Interviewer: How does a binder grip a helical surface where acidic side chains surround a few greasy ones? That is the problem on the DNA starvation/stationary phase protection protein from Pseudomonadota.

The target: MSKKLVVEALKSVLADSYALYIKTQNYHWNVEGPSFNSLHLLFETQYTDLATAIDTVAELIRGLGEKAPGTFDAYNKLTTIKKGDENTPANKMVKELTEDQEKIIKTLQKALTAAQKAGDEVVAGFMIERQTAHRKAAWMLKSSI

The starting minibinder, 71 residues: SYEELYAEYGAQLKVLREQLADVQRRRDEAGGSPELDRQIAALQAQRRVVNQGAYSTLKMVLRERRERAAQ

Designer: Mainly with two helices, offering charge, hydrogen bonds and nonpolar surface. Every structure and binding outcome here is computed, not measured.

Interviewer: Does G10I+K59T bind better or worse than the start?

Designer: Far worse, by prediction, with no reliable placement on the target. Threonine cannot keep the salt bridge from K59, on helix 2, to target D55. On helix 1, isoleucine may crowd target E121 and V122, which G10 only grazes.

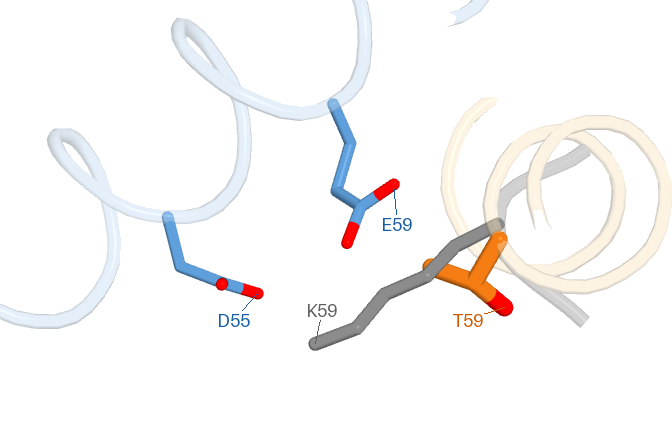
K59T overlaid on the earlier pose, with the old side chain gray, the new orange and target D55 and E59 blue. In every panel, a dashed line is a polar contact in that particular model; the discussion ignores those that don't recur across predictions.

Interviewer: Is R17T+N51P a stronger binder?

Designer: No, it is predicted to be much weaker, again without a dependable pose. R17 on helix 1 pairs with target E121, and N51 on helix 2 hydrogen-bonds to target E129. Threonine lacks the charge, and proline may distort the helix.

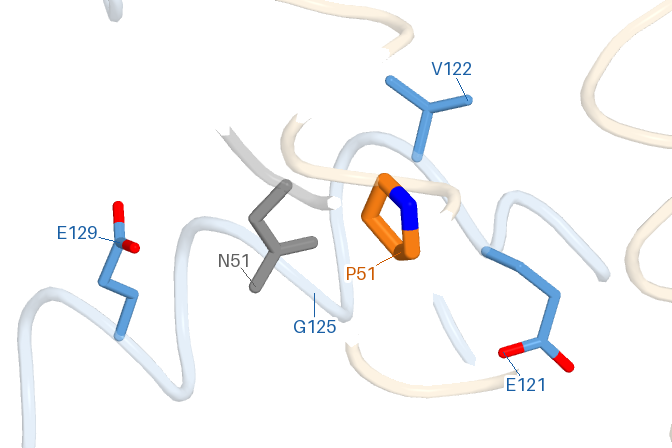
N51P with target E121, V122, G125 and E129.

Interviewer: Should Y2R+K14P+R66M leave binding intact?

Designer: The model says it worsens. Near the binder's ends, Y2's contact with target G63 and R66's salt bridge to target E59 disappear. P14 still meets target E121, but may strain helix 1.

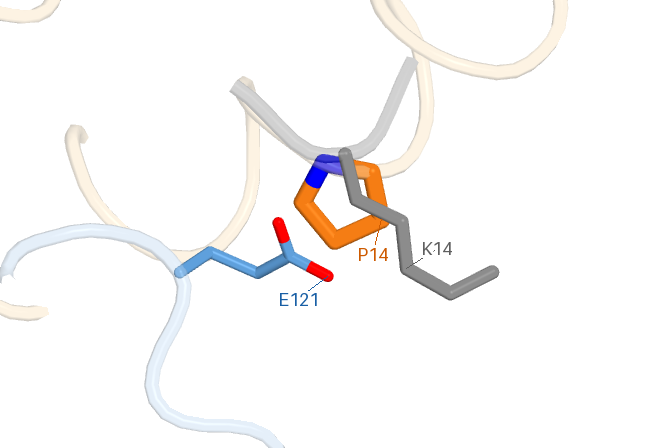
K14P with target E121.

Interviewer: Would Y9H+K59Y raise or lower binding?

Designer: Lower it sharply, the prediction says, leaving the pose uncertain. Y9 only brushes target V122, so I suspect the loss of K59's charge beside target D55 and E59.

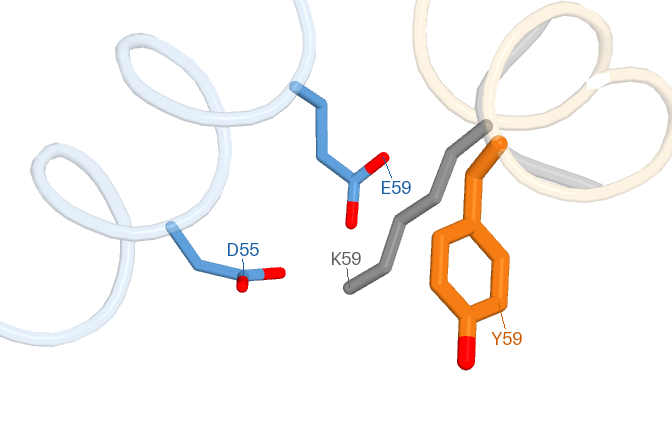
K59Y with target D55 and E59.

Interviewer: Does R17H+L62D gain affinity?

Designer: No, computed affinity falls steeply. H17 trades the salt bridge to target E121 for a hydrogen bond and touches target A124 and I128. On helix 2, L62 lies against target R62 and G63. Aspartate pairs with that arginine, but perhaps cannot replace leucine's nonpolar surface.

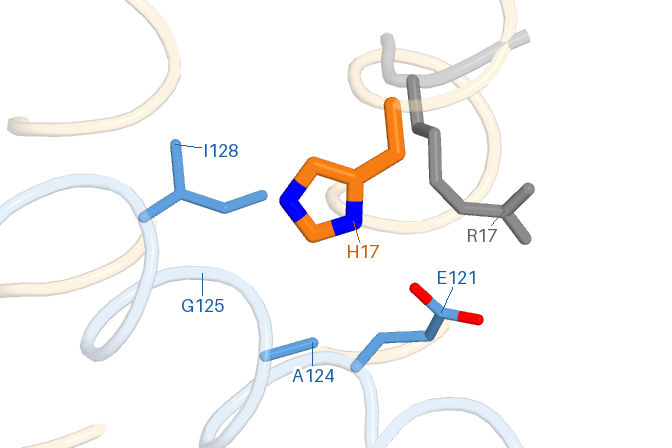
R17H with target E121, A124, G125 and I128.

Interviewer: With K14E+R66H, is binding predicted to drop?

Designer: Yes, it is. E14 puts negative charge beside target E121, probably repelling it. H66 swaps a like-charge encounter with target R62 for a hydrogen bond, but gives up the bridge to target E59.

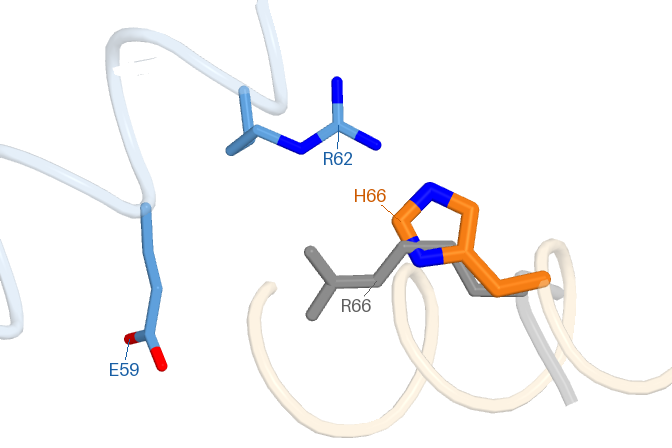
R66H with target E59 and R62.

Interviewer: Is S1G+E35D+Q44E better or worse?

Designer: Predicted binding improves, making this the current lead. Neither the terminal residue nor the two on helix 2 steadily touch the target, before or after, so their contacts don't explain it. Elsewhere, binder A54 and L58 gain contacts with target V122 and E59, while Y2 leaves target G63.

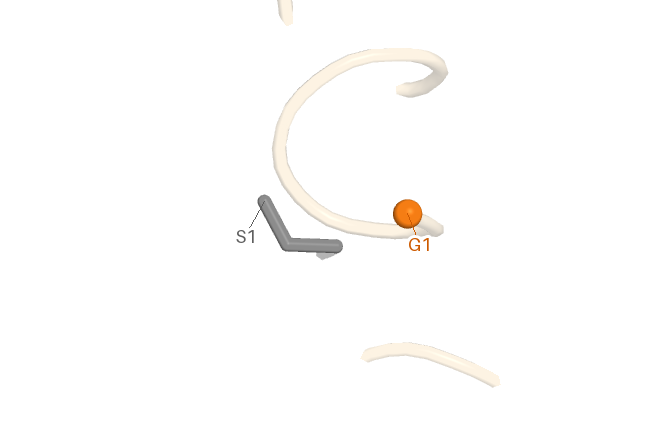
S1G, with no target residue close enough to draw.

Interviewer: Is V23L+Y55I stronger than that lead?

Designer: Yes, stronger in the model, and it becomes the current lead. Position 23 stays clear of the target. On helix 2, I55 keeps tyrosine's contacts with target T56 and F126, while losing V122 and a hydrogen bond to E129. A compact hydrophobe may fit better, though L23 could contribute.

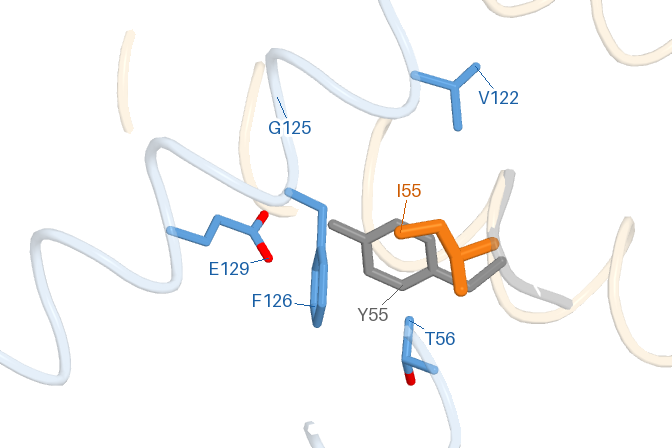
Y55I with target T56, V122, G125, F126 and E129.

Interviewer: Should Y9Q+Q52N change binding?

Designer: Expect it to stay about level, so the current lead stands. Y9 and Q52 merely skim target V122 and E129, and their replacements make no lasting contact. Both positions look peripheral.

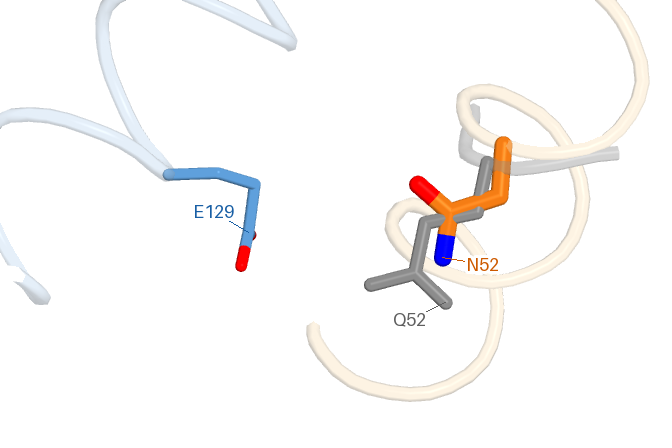
Q52N with target E129.

Interviewer: Would Q52Y+K59H raise or lower it?

Designer: Lower it greatly, by prediction. Y52 finds no steady partner. H59 hydrogen-bonds to target E59 but loses lysine's links to D55 and T56, and binder R66 loses its salt bridge too. Shorter and mostly neutral, histidine seems a poor substitute here.

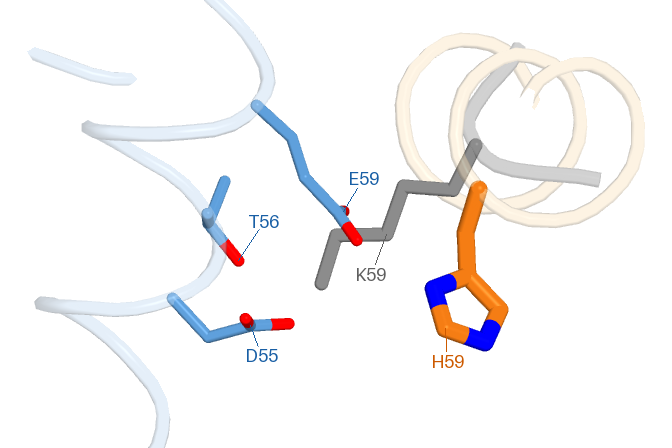
K59H with target D55, T56 and E59.

Interviewer: Is L5Q+R17H a gain in affinity?

Designer: Yes, modelled affinity improves, and this becomes the current lead. Position 5, on helix 1, stays off the target. H17 hydrogen-bonds to target E121 and rests against it, while binder L58 settles against target E59 and L60. So position 17 apparently needs no salt bridge. That points to L62D in the earlier R17H trial, although the backgrounds differ.

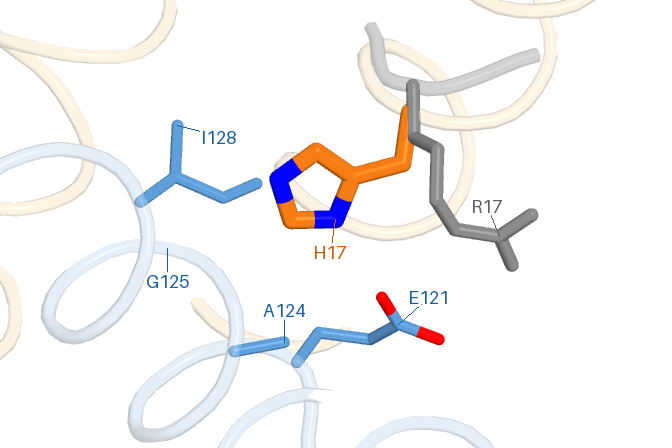
R17H with target E121, A124, G125 and I128.

Interviewer: With L13N+I55V, is binding predicted to drop?

Designer: Yes, heavily. On helix 1, N13 gains a hydrogen bond to target E121's backbone but loses leucine's contact with V122. V55 still touches target T56 but no longer F126. Both edits strip nonpolar contact, which new hydrogen bonds apparently cannot repay.

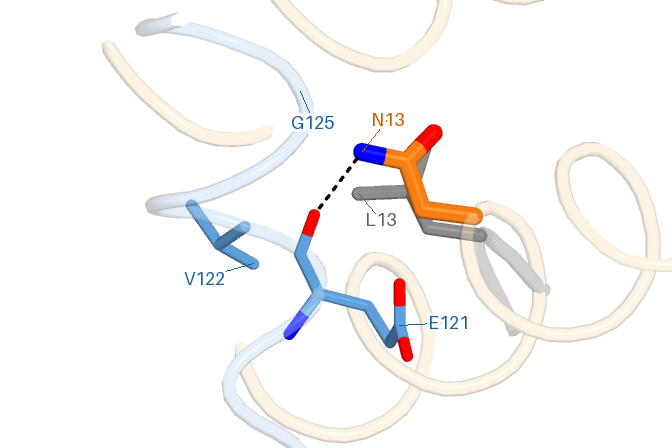
L13N with target E121, V122 and G125.

Interviewer: Is Y6Q+L62A better or worse?

Designer: Much worse, as computed. Y6, on helix 1, leans on target V122, and glutamine lets go. L62 lies along target E59 and R62, whereas alanine hardly reaches E59. Either loss could be responsible.

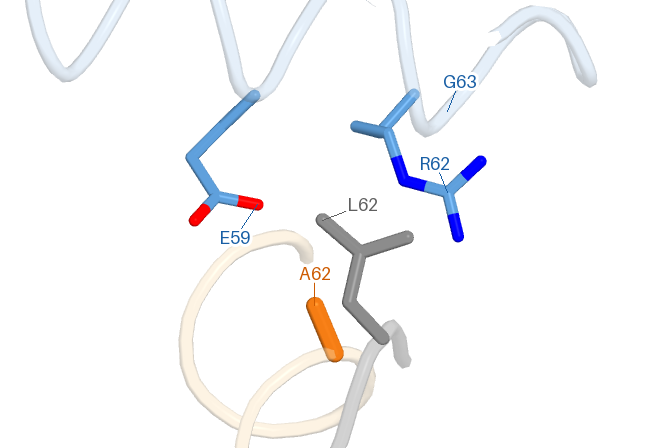
L62A with target E59, R62 and G63.

Interviewer: Is K14Y+R47M stronger?

Designer: No, it is predicted to be far weaker. R47, on helix 2, lies against target I128 and forms a salt bridge with E129; methionine keeps only a faint touch on E129. Y14 still contacts target E121, but without lysine's charge. Both edits remove positive charge facing acids, a plausible cause.

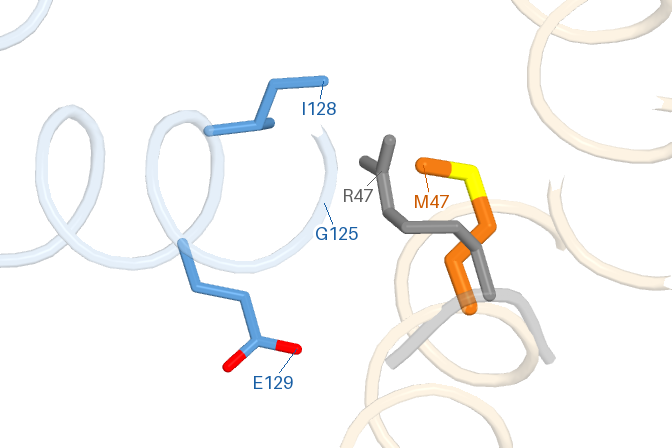
R47M with target G125, I128 and E129.

Interviewer: Should Y6Q+K14Y leave binding intact?

Designer: Expect a large change for the worse. Q6 again loses target V122, and Y14 stays against target E121. Binder R47 and L62 are unedited, implicating one or both of these helix 1 edits, though neither appears alone.

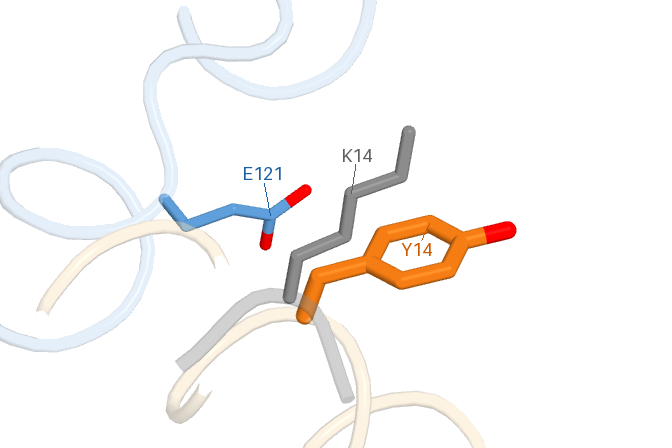
K14Y with target E121.

Interviewer: Would Y6D+N51Q raise or lower binding?

Designer: Lower it substantially, in the prediction. D6 scarcely meets target V122 and brings an acid to an acidic surface. Q51 keeps asparagine's hydrogen bond to that valine's backbone and also reaches target F126 and E129. However, binder I55 loses target F126 and R47 loses I128, so the longer side chain may displace its neighbors.

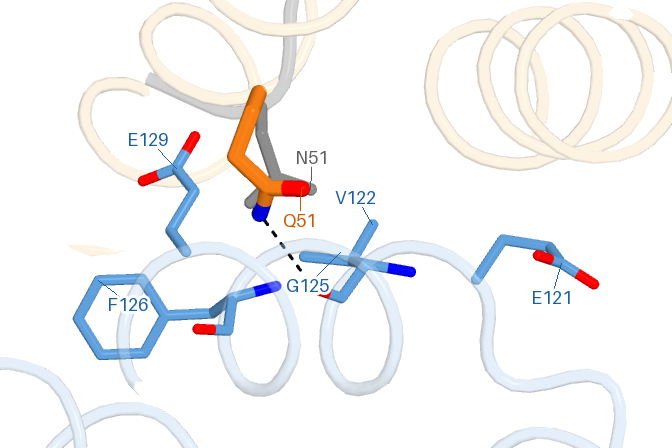
N51Q with target E121, V122, G125, F126 and E129.

Interviewer: Which design comes out best?

Designer: The one carrying S1G+L5Q+R17H+V23L+E35D+Q44E+Y55I. Its predicted binding is far better than the start's, with a confidently modelled interface.

Its sequence: GYEEQYAEYGAQLKVLHEQLADLQRRRDEAGGSPDLDRQIAALEAQRRVVNQGAISTLKMVLRERRERAAQ

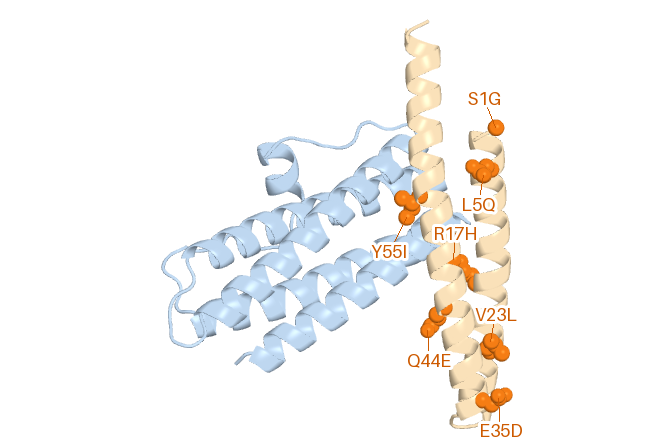
The final complex, with the target pale blue, the binder pale orange and side chains that differ from the start as orange spheres.

Interviewer: What does this target want from a binder?

Designer: The predictions favor nonpolar contact bordered by positive charge, though edits always come in groups, so each position's role is inferred. Binder Y6, L13 and A54 cover target V122. Isoleucine at 55 spans target T56 and F126, and leucines at 58 and 62 lie along the helix bearing target E59 and R62.

Around them, the favored partners for the target's acids are binder K59 for D55 and E59, R47 and R48 for E129, and K14 for E121. Histidine at 17 can hydrogen-bond to target E121, and asparagine at 51 reaches the backbone of target V122.

The predictions argue against prolines within the helices, new acids facing the site, removing positive charge at 14, 47 or 59, and making 6, 13 or 62 smaller or more polar. An extra hydrogen bond or salt bridge is no assurance of a gain when nonpolar contact is lost.